# A nanobody against a Reinekea TIGR01244 family phosphatase

The nanobody covers a helix near the C-terminus of the target, the loop leading into it and the adjacent surface, a patch that mixes hydrophobic and charged side chains. The target is a TIGR01244 family phosphatase from Reinekea, possibly a single domain of it.

Target sequence: MSWTQIADNYFVSPQITLADVEEASRQGFDTIICNRPDAEDPGQPTFEEISAAATRAGMACIHIPMVNINISSAQVEALKPIVAEDKKVLAYCRSGRRSAVLFEATTQG

Starting nanobody: QVKLEESGGGLVQAGGSLRLSCAASGSISRSFLLGWFRQAPGKEREFVADILVRFNAAYYADSVKGRFTIYRDNYKNTVYLQMNSLKPEDTAVYYCNAIDVGTNQQYWGQGTQVTVSS

Computed backbone of the complex, before any changes:
Amino acid sequence: MSWTQIADNYFVSPQITLADVEEASRQGFDTIICNRPDAEDPGQPTFEEISAAATRAGMACIHIPMVNINISSAQVEALKPIVAEDKKVLAYCRSGRRSAVLFEATTQG
Amino acid sequence: QVKLEESGGGLVQAGGSLRLSCAASGSISRSFLLGWFRQAPGKEREFVADILVRFNAAYYADSVKGRFTIYRDNYKNTVYLQMNSLKPEDTAVYYCNAIDVGTNQQYWGQGTQVTVSS
């Protein structure tokens, strides 16, 4: 399992599969965050595909796309309420790097 | 301010190894990405590897994964890049880079040349 825990209820991952969405539900995750824009790589599942699978598995799925690690205030403001909830989160992008950076930028102050 | 000073570059035969070092002056906060980019002649600068300090989480470009290892000394402001199984395609100027993720401010070293001969 390639999911990296970076806080008590916050995990980051490389690109997830539809099977990973089902596994996240089994492990008690509440929310999936997609930090990856659609169409970065051939064969990449779209946000809509992942979101549909998350919904079928009883999880929320939120798109906060990041083209690079330059964080915007809009991205931080979108993440803030999610982090404030006591919910278990799996965030992903291509490698997990952007997902970890956004969490750091949102929680450092 | 953060100042970055690279060392460890040089000429090496294909299949060989080098270790790059980057010393940062001043305190690196937990909100920093510390790592390496490289630029080959006629090409754009590309990401190689970095560490997000707060989580000690390392990330790699696909082209170097499995061959390069990035790590830092937690008590010194120094980040290292161990480069194994070097290929001629790794020939580039390697730049140390520090990014404050909260402000998006970036700092760059002067670069160190790595040349891999066949």
């Amino acid at each position: 399992m390639s999911w990296t825990q970076i806080a008590d209820n916050y995990f980051v991952s490389p690109q997830i599969t539809l099977a990973d969405v089902e596994e996240a539900s089994r492990q008690g995750f509440d929310t999936i965050i997609c930090n990856r824009p659609d169409a970065e790589d051939p064969g990449q599942p779209t946000f809509e595909e992942i979101s549909a699978a998350a919904t079928r598995a009883g999880m929320a799925c939120i798109h906060i796309p990041m083209v690079n690690i330059n964080i915007s205030s809009a991205q931080v403001e979108a993440l803030k309420p999610i982090v404030a909830e006591d919910k278990k989160v799996l965030a992903y992008c291509r490698s997990g790097r952007r997902s970890a950076v956004l969490f750091e930028a949102t929680t450092q102050g | 301010q953060v100042k970055l000073e690279e060392s460890g570059g040089g000429l090496v035969q294909a299949g060989g190894s080098l270790r790059l070092s980057c010393a940062a002056s001043g305190s690196i906060s937990r909100s920093f990405l510390l790592g390496w980019f490289r630029q080959a002649p006629g090409k754009e600068r590309e990401f190689v590897a970095d560490i997000l300090v707060r989580f000690n989480a390392a990330y790699y470009a696909d082209s170097v994964k499995g061959r390069f290892t990035i790590y830092r000394d937690n008590y010194k402001n120094t980040v290292y890049l161990q480069m194994n199984s070097l290929k001629p395609e790794d020939t580039a100027v390697y730049y140390c880079n520090a990014i404050d993720v909260g402000t998006n401010q970036q700092y760059w070293g002067q670069g160190t040349q790595v040349t891999v001969s066949s």

Numbering is sequential along each chain, with no antibody scheme applied. All structures and binding effects here are model predictions, not experimental findings. Each round tests a mutation in the parent sequence, the best design up to that point.

## 1. Y to M at position 59

The prediction for Y to M at position 59 is a setback. In CDR2, Y59 lies against target G96 and R97. Methionine keeps R97 and reaches A100 but leaves G96. Binder F47 picks up target S95, while binder D62 loses its salt bridge to target R94. A flexible chain may cover this surface less well than a flat ring.

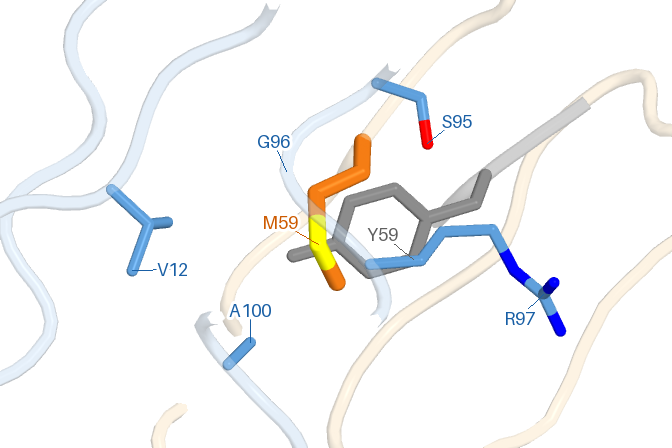
Y to M at position 59 beside target G96, R97 and A100, with the old side chain gray, the new one orange and target residues blue. In every panel, a dashed line is a polar contact in that particular model; a bond that most other predictions lack is treated as absent in the text.

## 2. Y to Q at position 59

With Y to Q at position 59, predicted binding worsens sharply. The variant has no reliable docked arrangement, so its contacts cannot be read. A polar amide is probably a poor substitute for the ring against target G96 and R97.

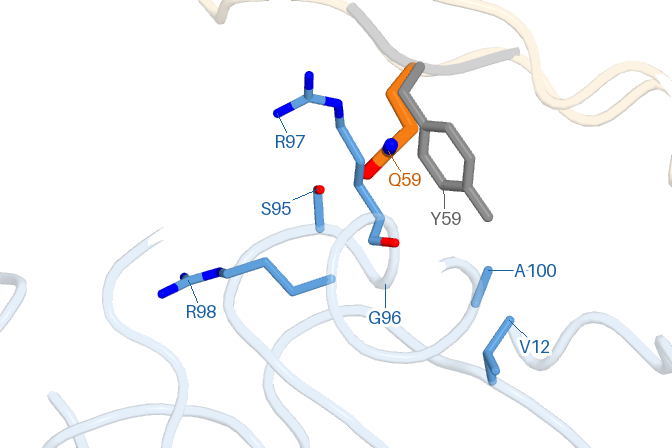
Y to Q at position 59, laid onto the parent's pose near target G96 and R97.

## 3. L to I at position 33

L to I at position 33 leaves predicted binding about where it was. This CDR1 residue keeps target V101 but lets go of I69. Nearby, binder F55 and Y59 gain contacts, while binder L52, I99 and the R54 salt bridge lose theirs. The changes may roughly cancel, and the parent keeps leucine.

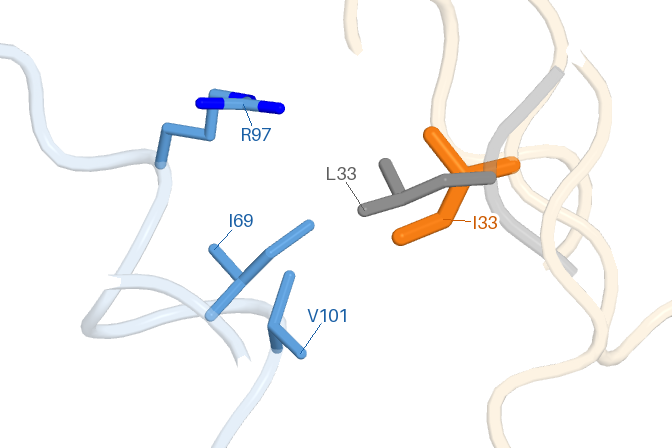
L to I at position 33, with target I69, R97 and V101.

## 4. L to V at position 52

Predicted affinity with L to V at position 52 stays roughly level with the parent. In CDR2, leucine rests on target A100 and E104, whereas the shorter valine only grazes A100 and V101. Binder Y59 adds target S95. Close packing at 52 seems dispensable, but the mutation is not kept.

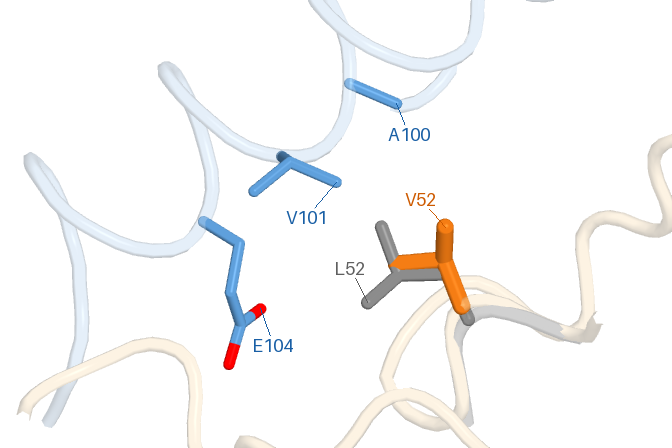
L to V at position 52, with target A100, V101 and E104.

## 5. Y to S at position 59

Swapped into the parent, Y to S at position 59 severely impairs predicted binding. No dependable complex emerges. Serine retains a hydroxyl but is presumably too small to cover target G96 and R97.

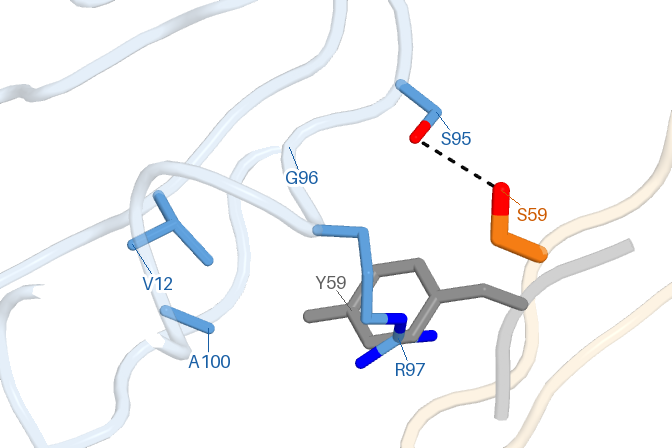
Y to S at position 59, with target S95, G96 and R97.

## 6. F to Y at position 55

The prediction for F to Y at position 55 is an improvement. This CDR2 ring still meets target I6 and E104, giving up F103 but adding a hydrogen bond to E104. Binder S31 also bonds to E104, while binder R54 loses its bond to target T107. The added hydroxyl plausibly suits a site where a hydrophobic residue neighbors a carboxylate. Y55 enters the parent sequence.

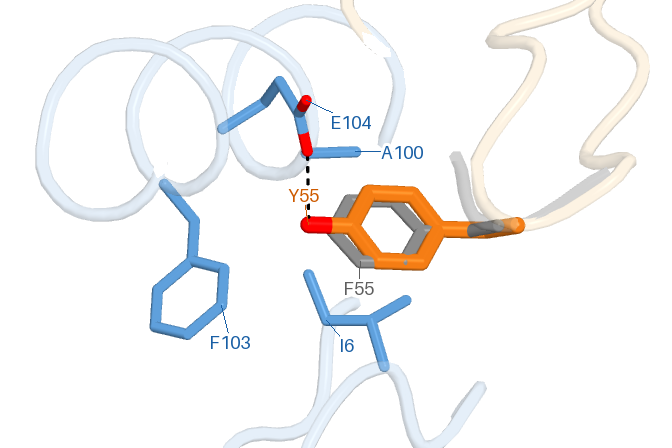
F to Y at position 55, with target I6, F103 and E104.

## 7. L to Y at position 33

With L to Y at position 33, predicted binding falls steeply. Leucine touches target V101 in the parent, but the variant cannot be placed with confidence. The larger ring may not fit against the helix.

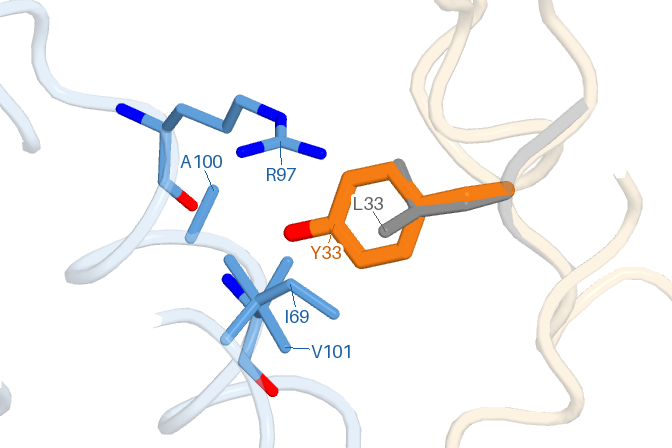
L to Y at position 33, laid onto the parent's pose near target I69 and V101.

## 8. Y to N at position 59

Y to N at position 59 shifts predicted binding far below the parent, and the docking is uncertain. Tyrosine here spans target S95, G96 and R97. With methionine costly and all three polar replacements much more so, the site appears to need a broad packing surface.

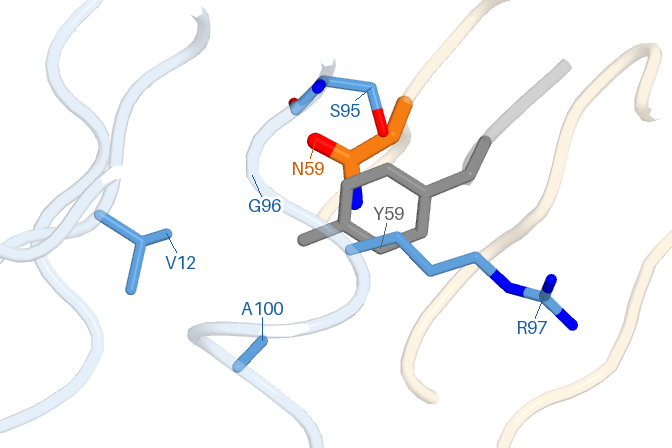
Y to N at position 59, with target S95, G96 and R97.

## 9. Y to W at position 55

Predicted affinity with Y to W at position 55 sinks far below the parent. Tryptophan keeps target I6 and reaches F103, but loses both the packing and the hydrogen bond with E104. Phenylalanine also lacks that bond, so the bulk of the indole may add to the cost.

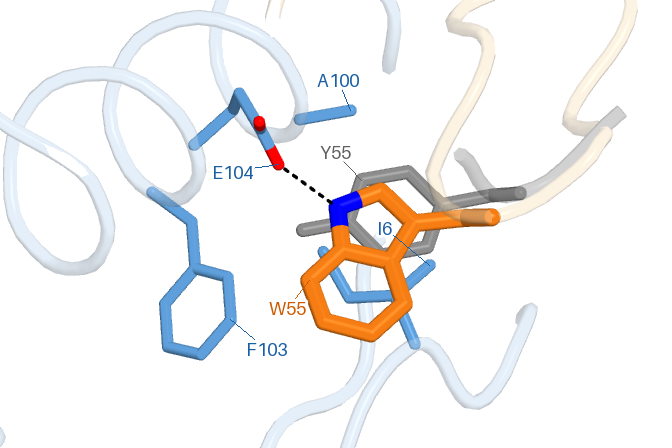
Y to W at position 55, with target I6, F103 and E104.

## 10. L to F at position 33

Swapped into the parent, L to F at position 33 greatly impairs predicted binding, leaving no trustworthy pose. Since phenylalanine fares like tyrosine, ring size or shape beside target V101 is a likelier problem than the hydroxyl.

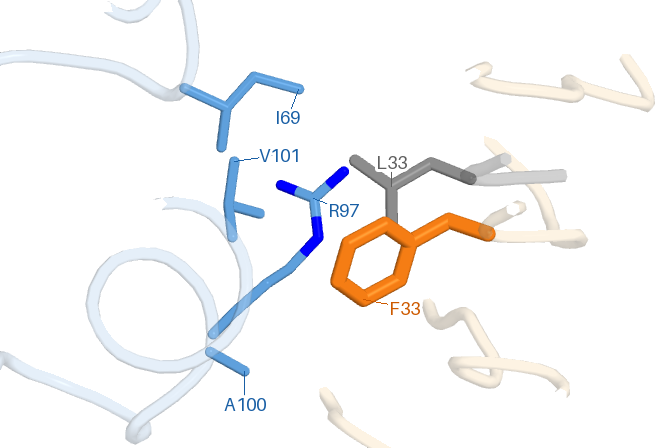
L to F at position 33, with target I69, R97 and V101.

## 11. Y to N at position 55

The prediction for Y to N at position 55 is a major setback, with no settled binding mode. Asparagine can donate hydrogen bonds, but probably lacks the reach and surface to engage target I6 and E104 together.

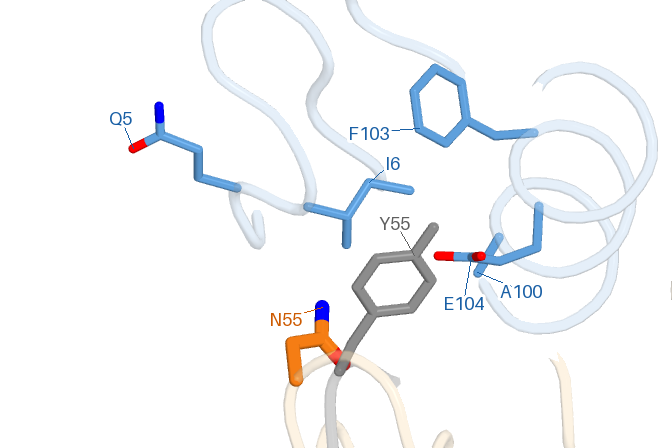
Y to N at position 55, with target I6, F103 and E104.

## 12. L to S at position 33

With L to S at position 33, predicted binding worsens greatly, and the complex is poorly defined. A small polar residue likely leaves target V101 uncovered. Together with the isoleucine and aromatic variants, this suggests a need for a medium-sized aliphatic side chain.

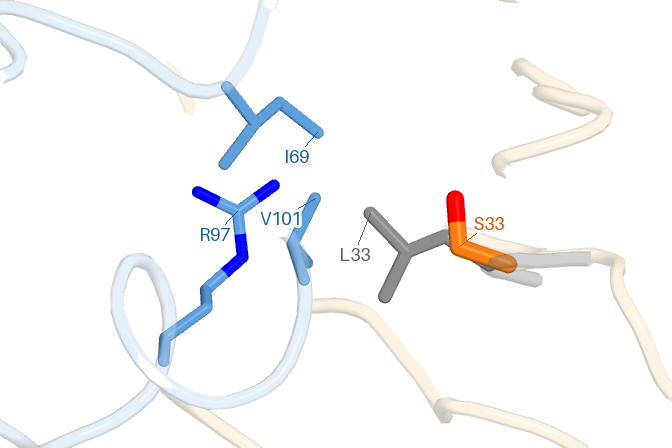
L to S at position 33, with target I69, R97 and V101.

## 13. R to T at position 54

R to T at position 54 shifts predicted binding unfavorably. This CDR2 arginine lies along target E104 and Q108 and forms a salt bridge with E104. Threonine still touches and hydrogen-bonds to E104, and binder S31 gains a bond to Q108, but these apparently do not replace arginine's charge and reach.

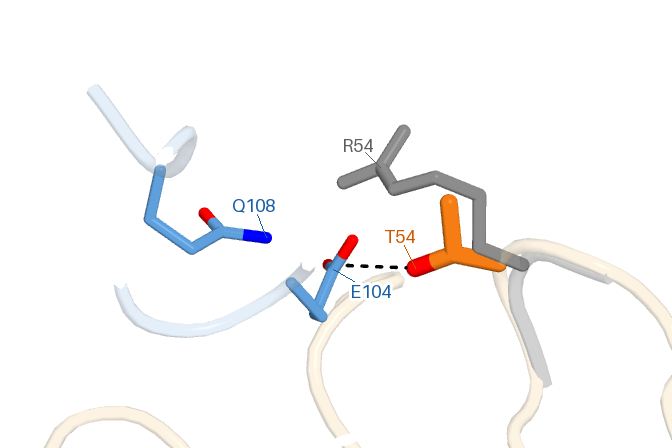
R to T at position 54, with target E104 and Q108.

## 14. I to F at position 99

Predicted affinity with I to F at position 99 rises above the parent. In CDR3, isoleucine contacts only target I69, while phenylalanine extends to N70 as well. Wider coverage of this loop seems to outweigh the contact lost between binder L52 and target E104. F99 is carried forward.

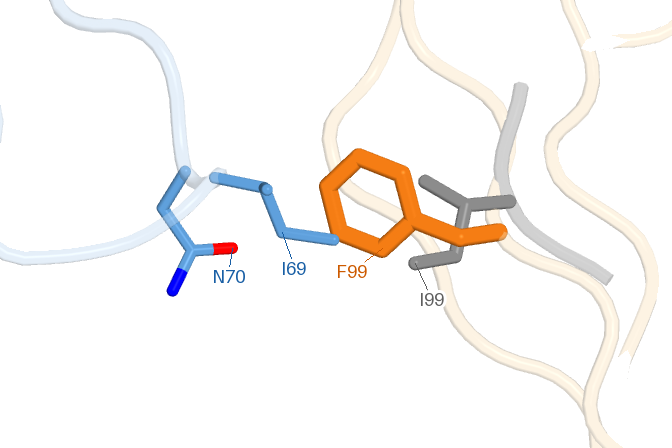
I to F at position 99, with target I69 and N70.

## 15. N to R at position 104

Swapped into the parent, N to R at position 104 impairs predicted binding. Both residues hydrogen-bond from CDR3 to the backbone of target I71, but arginine leans on I71 where asparagine leans on N70. The compact amide may fit better, though the contacts alone do not settle why.

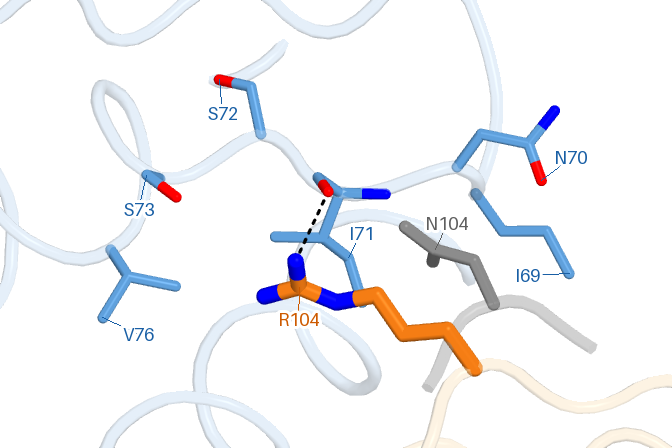
N to R at position 104, with target N70, I71 and neighboring residues.

## 16. V to T at position 101

The prediction for V to T at position 101 is an essentially neutral change. The binder's CDR3 valine touches target V101, E104 and A105. Threonine keeps only the first, while binder L52 regains target E104. Their similar shapes may explain the tolerance, and valine stays.

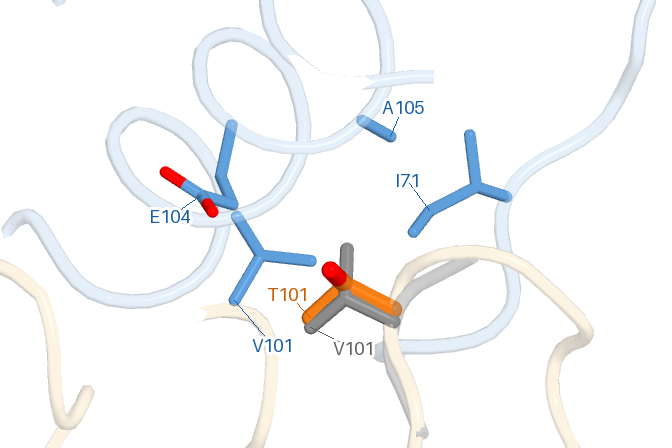
V to T at binder position 101, with target V101, E104 and A105.

## 17. A to L at position 57

With A to L at position 57, predicted binding improves. This CDR2 alanine makes no consistent target contact, whereas leucine reaches T4 on a target strand. The longer nonpolar side chain probably extends the interface at little cost to existing contacts. L57 is kept.

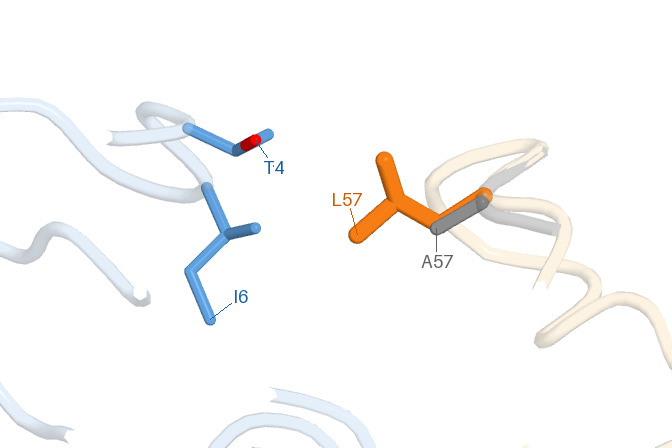
A to L at position 57, with target T4 and I6.

## The resulting design

The best design combines F to Y at position 55, I to F at position 99 and A to L at position 57. It is predicted to bind far better than the start, with a confidently modelled interface.

Final nanobody: QVKLEESGGGLVQAGGSLRLSCAASGSISRSFLLGWFRQAPGKEREFVADILVRYNLAYYADSVKGRFTIYRDNYKNTVYLQMNSLKPEDTAVYYCNAFDVGTNQQYWGQGTQVTVSS

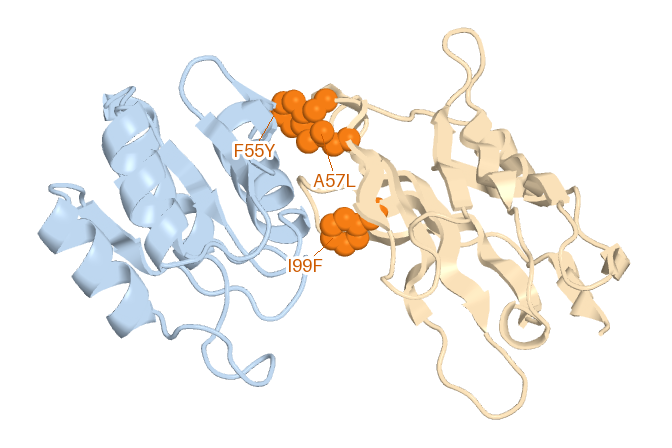
The whole final complex, with the target pale blue, the binder pale orange and side chains that differ from the start as orange spheres.

## What the predictions favor

Three binder positions are especially sensitive. The predictions favor tyrosine at 59 across target S95, G96 and R97, tyrosine at 55 between target I6 and E104, and leucine or isoleucine at 33 against target V101.

Charge pairing accompanies this packing. Arginine at binder 54 is preferred to threonine opposite target E104, which also takes a hydrogen bond from binder S31. Binder D50 and D62 pair with target R97 and R94, and binder F47 rests on R97, though these three positions are untested.

At the edges, the predictions favor added nonpolar surface: phenylalanine at binder 99 over target I69, and leucine at binder 57 against target T4. Asparagine suits binder 104, beside target N70 and I71. Binder positions 52 and 101 each tolerate a conservative swap.

The mutations to avoid are methionine or small polar residues and amides at 59, aromatics or serine at 33, tryptophan or asparagine at 55, threonine at 54 and arginine at 104. Extra size appears to help only where there is room and target surface to meet it.